A binder for this site on the phospholipase D-like domain-containing protein from Bacteroidales has to satisfy two kinds of chemistry at once. The surface, built from helices and loops, mixes nonpolar methionine, leucine, phenylalanine and proline with charged arginines and carboxylates. Covering the nonpolar groups is generally favorable, while taking water away from the charges carries a cost.

The target sequence is: MNTILSGQSLVDTLREHCDQATKRIWIASPYIGNFKDVQKIIGGNWMRSHIDFRVLTDVESGFIRHDTYTGFIASPHTEIRSLFNLHAKIYLIDDWCLLTSANLTGMAFSARHEVGQVVSGPEQVVKLFDQWWKKAQAVSSVPPSPSKTVTDKEDSTKYKVLYKLPKYTSGASDQFLKKCDQFKEFASLYESVTGRNQQMVDDGFTLYEEVDYFFNFLYHRHPDKPSKEYTKEVRSLSRRRVKQEILRYFELMSMSYESEEEQWRLDRRNRIRELLPFKAGRSPRKEKIEEVLECLHCLHSYPINKTKILSENDPRSIARAWNKLINAPFINAQLIEEVIGEIKNFGRSSACELIAWYYPEKYPMINLNSESGMRFFGFNI

The starting design, a helical minibinder of 64 residues, is: MEEEAIALARLLLGFLGLGPAFALSFYNPKDPERSFQRLLRMFERARERRGMTYEEAMERARRR

Backbone model:
Amino acid sequence: MNTILSGQSLVDTLREHCDQATKRIWIASPYIGNFKDVQKIIGGNWMRSHIDFRVLTDVESGFIRHDTYTGFIASPHTEIRSLFNLHAKIYLIDDWCLLTSANLTGMAFSARHEVGQVVSGPEQVVKLFDQWWKKAQAVSSVPPSPSKTVTDKEDSTKYKVLYKLPKYTSGASDQFLKKCDQFKEFASLYESVTGRNQQMVDDGFTLYEEVDYFFNFLYHRHPDKPSKEYTKEVRSLSRRRVKQEILRYFELMSMSYESEEEQWRLDRRNRIRELLPFKAGRSPRKEKIEEVLECLHCLHSYPINKTKILSENDPRSIARAWNKLINAPFINAQLIEEVIGEIKNFGRSSACELIAWYYPEKYPMINLNSESGMRFFGFNI
Amino acid sequence: MEEEAIALARLLLGFLGLGPAFALSFYNPKDPERSFQRLLRMFERARERRGMTYEEAMERARRR
């Protein structure tokens, strides 16, 4: 069992743990480099709302690059704190703990000989980090730019590269999952304020399906805004005003809701759940694959893509990829990217819509309607 | 048929304090009878939610 990491395995192992994190990513580093390199080192999973993401740095004796500060605070649950004279480099990912010489910079992981030790039973390090966190000061405004001399020394791109930073190609899928988390936050507020439409509950709609219908209603039938203005509006509202407006639009949606008119939504999600997963080890009939593709709204405007999906892929390969997606206990950005890479002409929008139809209790529909609705109610989408 | 739908939309407007564009967004001129019946059902749901008789709801709609 090897507890010492160096060279290529140091950054690769750190990245792998960041991508698989389910509870926390806590980072202490006096220097934090540019965002492009940071994204390669830690990936994008830190943006998820269920990840407790903490960044401890030292803005006076070290630095955090402005683009990285901006990139981190764009996620609403990220907090950055500064502890004067911090010099430790600690990476705590769930129950995995790395003590290392490597700052969170591209230079440290790609152009320097760094070493780290994986700490068994990280409870003492967790306690220490928490003690430092409580003493540290929140970084609530953009910190001063670091000097060129300091950045040339600690975060240069002029040195010969010794190790390759991992590729970061899952950004669009990370953003989709972040938007799902934001949708779930809105849905929780919606439920607490409205108690849901009882007829929609009785008809068998999930909370996320009801909220999707609520956003669809606002997009198509907004009583106060033309759709052109609505889709571009970003508002800042007090919590009290947000609740009042949810209630008002909920009443209007409820007045207009008719089970007969909306039954097709239940029929479609139920049909997809009947068709998938396909039997393992068997090639499904193309007609069954086509039936699934017919349920995806994102393909209705692009019928040539449906034809190409059917003609350019082996049916068994499609079934394997879709089954992998549907059977995953937890859907992350890497899985989405893997699935869309395995099926020619099957894109992220199609994969994400399939997930939302199949797991209507876990994954919402993310589209122009829901994005516009969340922005209208003051969410940063 | 359109005159009746417009009159109902004005009543629904007054009862709910809404602009006529919202109520008429449910009106499809290619199917005026279905549209009229839908507007009636919306009015009745709003009335029932408030615990009003038909006459009470009509009085409130007229008062503005």

Every structure and outcome here comes from computation, and nothing has been measured.

In the starting model, binder Leu16, Phe22, Met42 and Ala46 gather around target Met255, and binder Leu18 rests on target Leu252. Ser25 and Phe26 of the binder's second helix meet target Arg221, while arginines on its third helix pair with target Glu258 and Glu261.

The first mutant combines L12F, L18V and R38K, and is predicted to bind better than the start. On the third helix, binder Arg38 donates a hydrogen bond to the backbone of target Ser256 but sits near the positive charge of target Arg221. Lysine keeps that bond, avoids the like-charge approach and forms salt bridges with target Glu258 and Glu261, although binder Arg34 loses its bridge to the latter. On the first helix, Phe12 reaches target Met255, where leucine has no lasting contact, and Val18 in the following loop stays on target Leu252. Better charge pairing and fuller cover of the methionine are both plausible causes, but their shares cannot be separated. All three mutations carry forward.

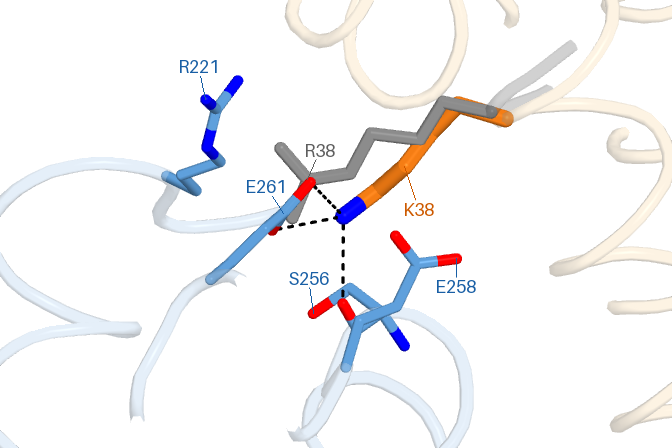
R38K is shown with target Arg221, Ser256, Glu258 and Glu261, with the old side chain in gray, the new one in orange and target residues in blue. Each close-up shows one of several predicted models, with close polar atoms joined by dashes; a bond that most other predictions lack is treated as absent in the text.

A mutant carrying F12W, V18W and R41N badly underperforms the best design so far in silico. It has no reliable placement on the target, so only the old contacts offer clues. Binder Phe12 and Val18 lie against target Met255 and Leu252, where tryptophans may be too bulky, and a neutral asparagine cannot keep the salt bridge from binder Arg41 to target Glu258. None of these mutations is kept.

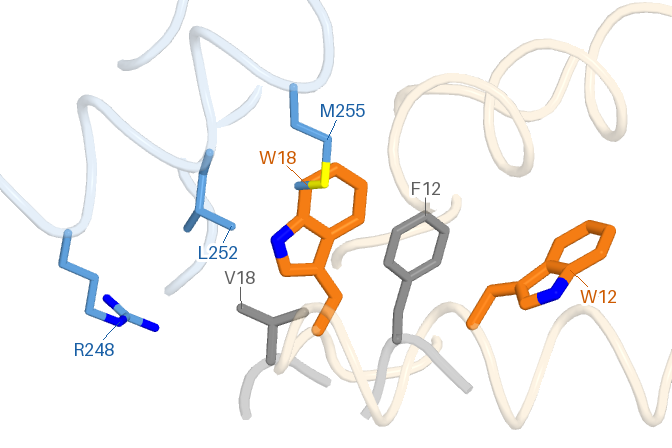
V18W and F12W are laid onto the earlier design's pose, beside target Arg248, Leu252 and Met255.

Together, S25D and A46E are predicted to destabilize the complex severely, and are set aside. Binder Ser25 makes a backbone hydrogen bond with target Arg221, and binder Ala46 grazes target Met255. With carboxylates at both positions no trustworthy binding mode emerges, and this mutant alone cannot say which is responsible.

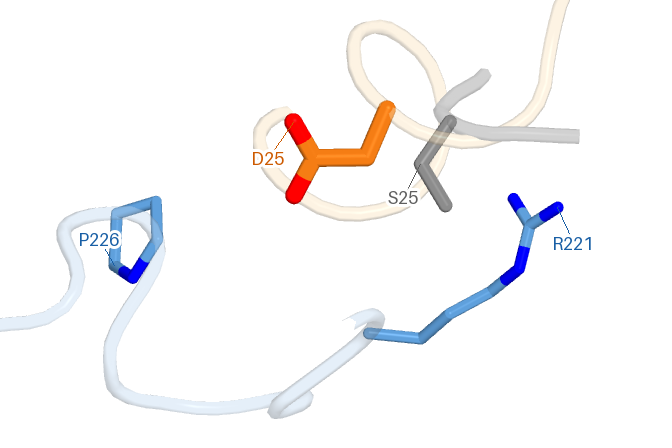
S25D is overlaid on the earlier design's pose, with target Arg221 and Pro226.

A46E by itself is also expected to hurt greatly, and is dropped. This single change on the third helix is enough to leave the binder's position uncertain. Alanine's light touch on target Met255 probably marks a tight, nonpolar spot that cannot accommodate a longer, charged side chain.

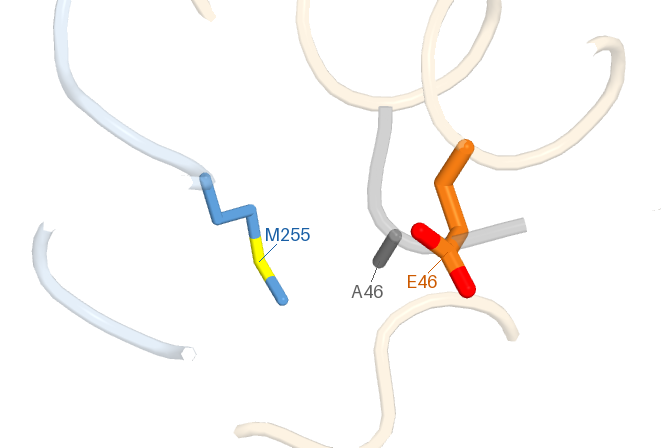
A46E is shown next to target Met255.

The combination of F12H, M42W and R50H is predicted to bind far worse than the best design so far, which stands. Before mutation, binder Phe12 and Met42 both cover target Met255, Met42 also meets target Ser256, and binder Arg50 pairs with target Glu251. Afterward the complex is too uncertain to read. A more polar ring at 12, crowding at 42 and a lost charge at 50 could each contribute.

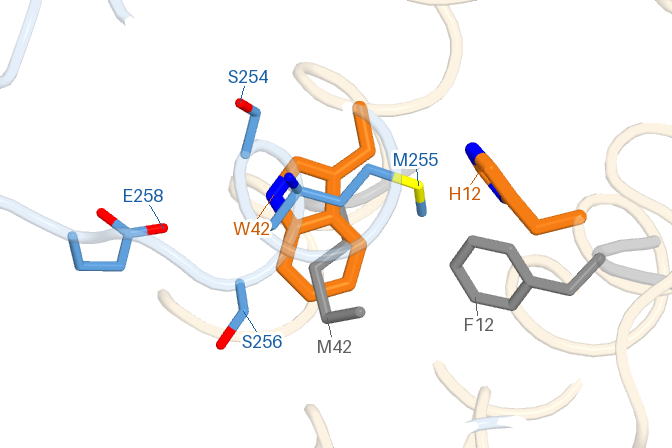
M42W and F12H appear with target Ser254, Met255, Ser256 and Glu258.

S25D alone underperforms by a wide margin in silico and is not retained. The binder shifts, and Asp25 gives up the backbone hydrogen bond for glancing contacts with target His220, Arg221, Pro226 and Ser227. Binder Phe12 and Leu16 come off target Met255, and binder Phe22 leaves target Leu252. An aspartate near an arginine might seem attractive, but here no salt bridge forms and nonpolar packing is lost.

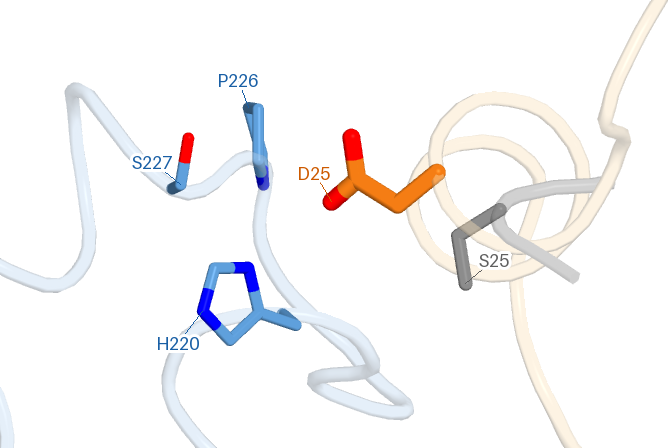
S25D is shown with the old binder laid onto the new pose, near target His220, Pro226 and Ser227.

At the same position, S25G is predicted to be strongly destabilizing and is likewise discarded. No dependable pose remains, even though glycine could in principle keep a backbone hydrogen bond with target Arg221. The missing hydroxyl may matter, or glycine's flexibility may loosen the binder's second helix.

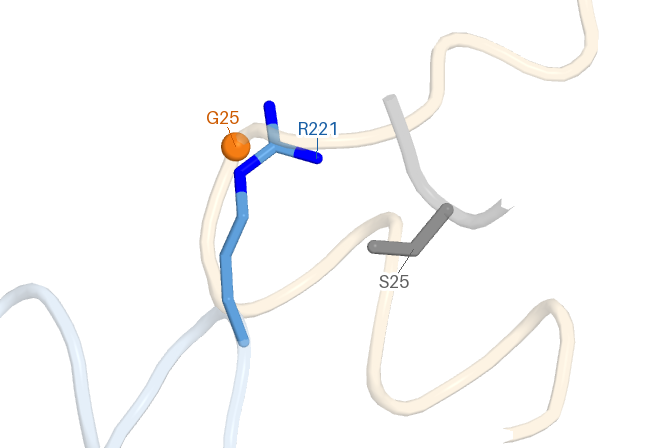
S25G is placed on the earlier design's pose, beside target Arg221.

Pairing L16F with S25D leaves predicted binding about level with the best design so far, so neither is adopted. Binder Phe16 lies on target Met255 as leucine does, and Asp25 now holds the backbone hydrogen bond with target Arg221, while binder Arg45 loses its packing against target Glu258. Aspartate is therefore tolerable at 25 in some settings. The larger loop residue may steady the pose, but the contacts do not show how.

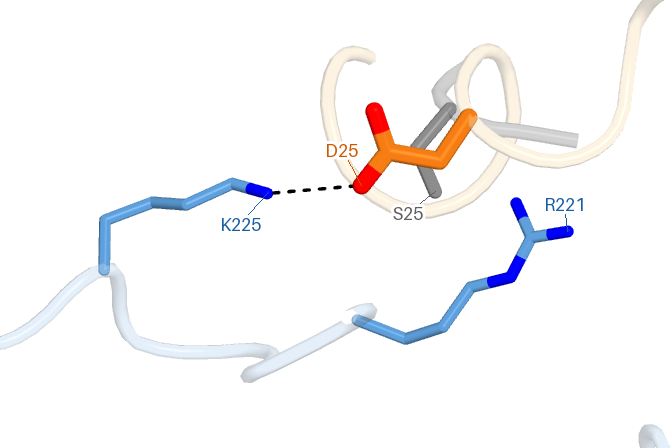
S25D is drawn with target Arg221 and Lys225.

The single mutation F26Q is expected to hurt binding badly, and phenylalanine stays. The ring of binder Phe26 lies against target Arg221 and Ser256, whereas the glutamine mutant finds no convincing pose. A broad aromatic face can pack along an arginine side chain, and a flexible, polar amide is probably a poor substitute.

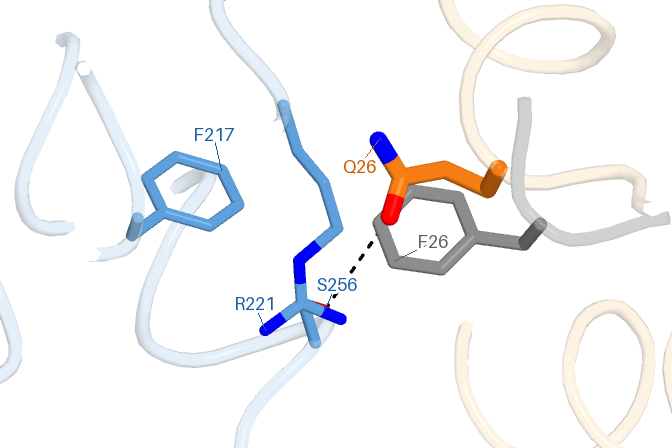
F26Q is shown among target Phe217, Arg221 and Ser256.

With F12E, F22K and K38N, the design is predicted to bind far worse, and all three are rejected. Binder Phe22 normally sits among target Phe217, Arg221, Pro223, Leu252 and Met255, with binder Phe12 also on that methionine. The mutant, which cannot be placed with confidence, puts charges at both largely nonpolar contacts and removes the lysine that pairs with target Glu258 and Glu261. Any of these changes could account for the loss.

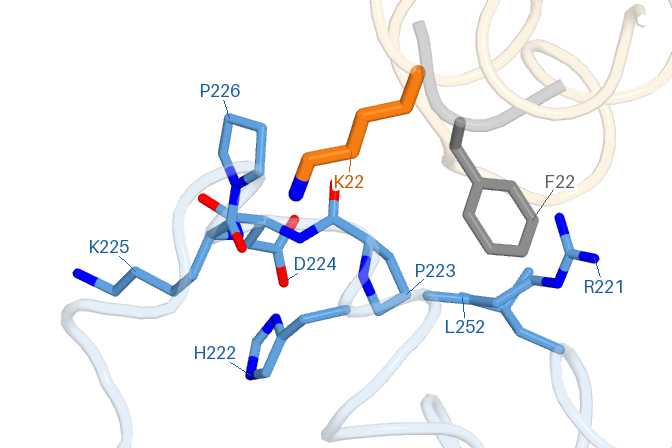
F22K is laid onto the earlier design's pose, with target Arg221 through Pro226 and Leu252.

The mutant with G19P and E44D outperforms the best design so far in silico, and both mutations carry forward. In the binder's loop, Gly19 has no consistent target contact, while proline brushes target Pro223. Position 44 on the third helix makes no stable contact with either side chain. Proline may stiffen the loop and add a little nonpolar surface, though neither mutation is tested alone.

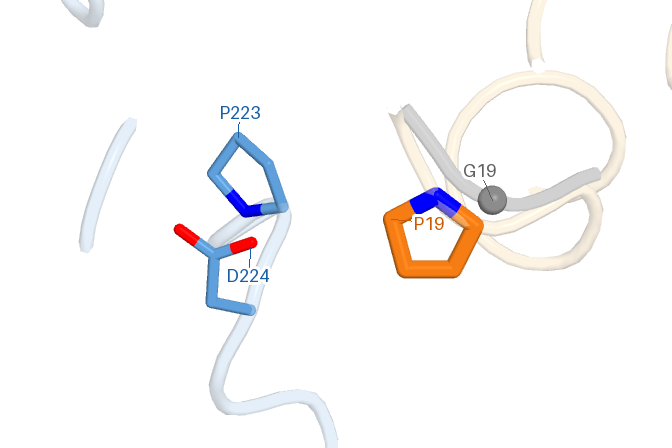
G19P is shown near target Pro223 and Asp224.

On this new background, F12W with R50W is predicted to bind worse and is not kept. Binder Trp12 loses phenylalanine's contact with target Met255, and Trp50 settles on that methionine in place of arginine's salt bridge to target Glu251. Binder Ser25 also loses a hydrogen bond to target Arg221. Binder Leu16 gains packing on target Glu251 and Leu252, and binder Lys38 gains a bridge to target Glu258, but these apparently do not compensate.

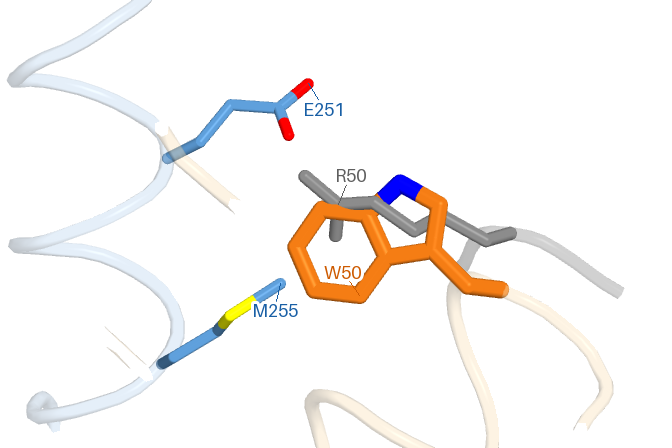
R50W appears beside target Glu251 and Met255.

L16E is predicted to stabilize the complex and is kept. Binder Leu16 rests on target Met255, whereas glutamate has no persistent target contact, so the gains appear elsewhere. Neighboring Gly17 forms a backbone hydrogen bond with target Arg248, and binder Ala46 closes onto target Met255. Binder Arg45 bonds to the backbone of target Tyr257 while losing its packing on target Glu258. A likely reading is that glutamate turns toward water and lets the loop settle differently.

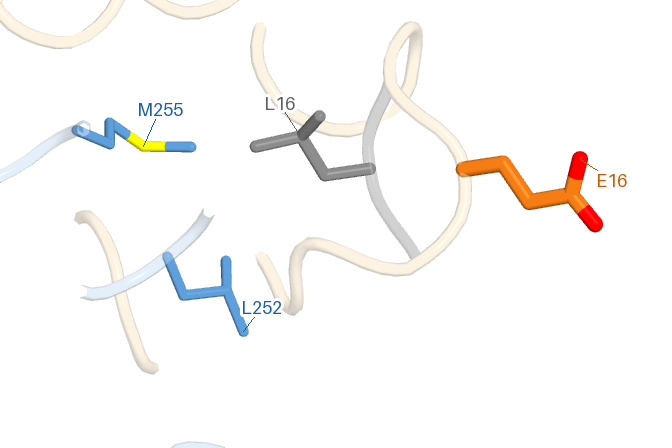
L16E is shown with target Leu252 and Met255.

The best design overall carries L12F, L16E, L18V, G19P, R38K and E44D. It is predicted to bind far better than the start, with a confidently modelled interface.

Its sequence is: MEEEAIALARLFLGFEGVPPAFALSFYNPKDPERSFQKLLRMFDRARERRGMTYEEAMERARRR

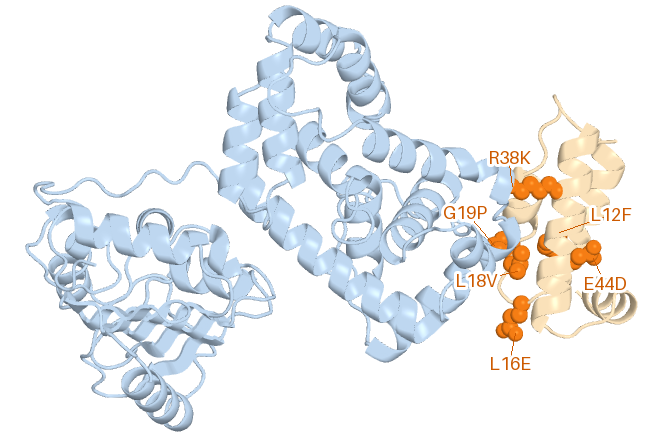
The whole final complex is shown with the target in pale blue, the binder in pale orange and the side chains that differ from the start as orange spheres.

The predictions favor a binder that surrounds target Met255 and Leu252 with well-fitted nonpolar side chains, here Phe12, Val18, Met42 and a small Ala46. They favor aromatic rings at binder 22 and 26, against target Phe217, Pro223 and Arg221, with Ser25 hydrogen bonding to that arginine. Along the third helix, positive Lys38, Arg41 and Arg45 suit target Glu258, Glu261 and the nearby backbone. The binder's loop does well with Glu16 and Pro19, and with Gly17 bonding to target Arg248.

The clearest things to avoid in the binder are glutamate at 46, glutamine at 26 and glycine at 25, along with aspartate at 25, which is tolerated only beside Phe16. Tryptophan at 12, 18, 42 or 50 and charge at 12 or 22 also look unfavorable, though that evidence comes only from combined mutations.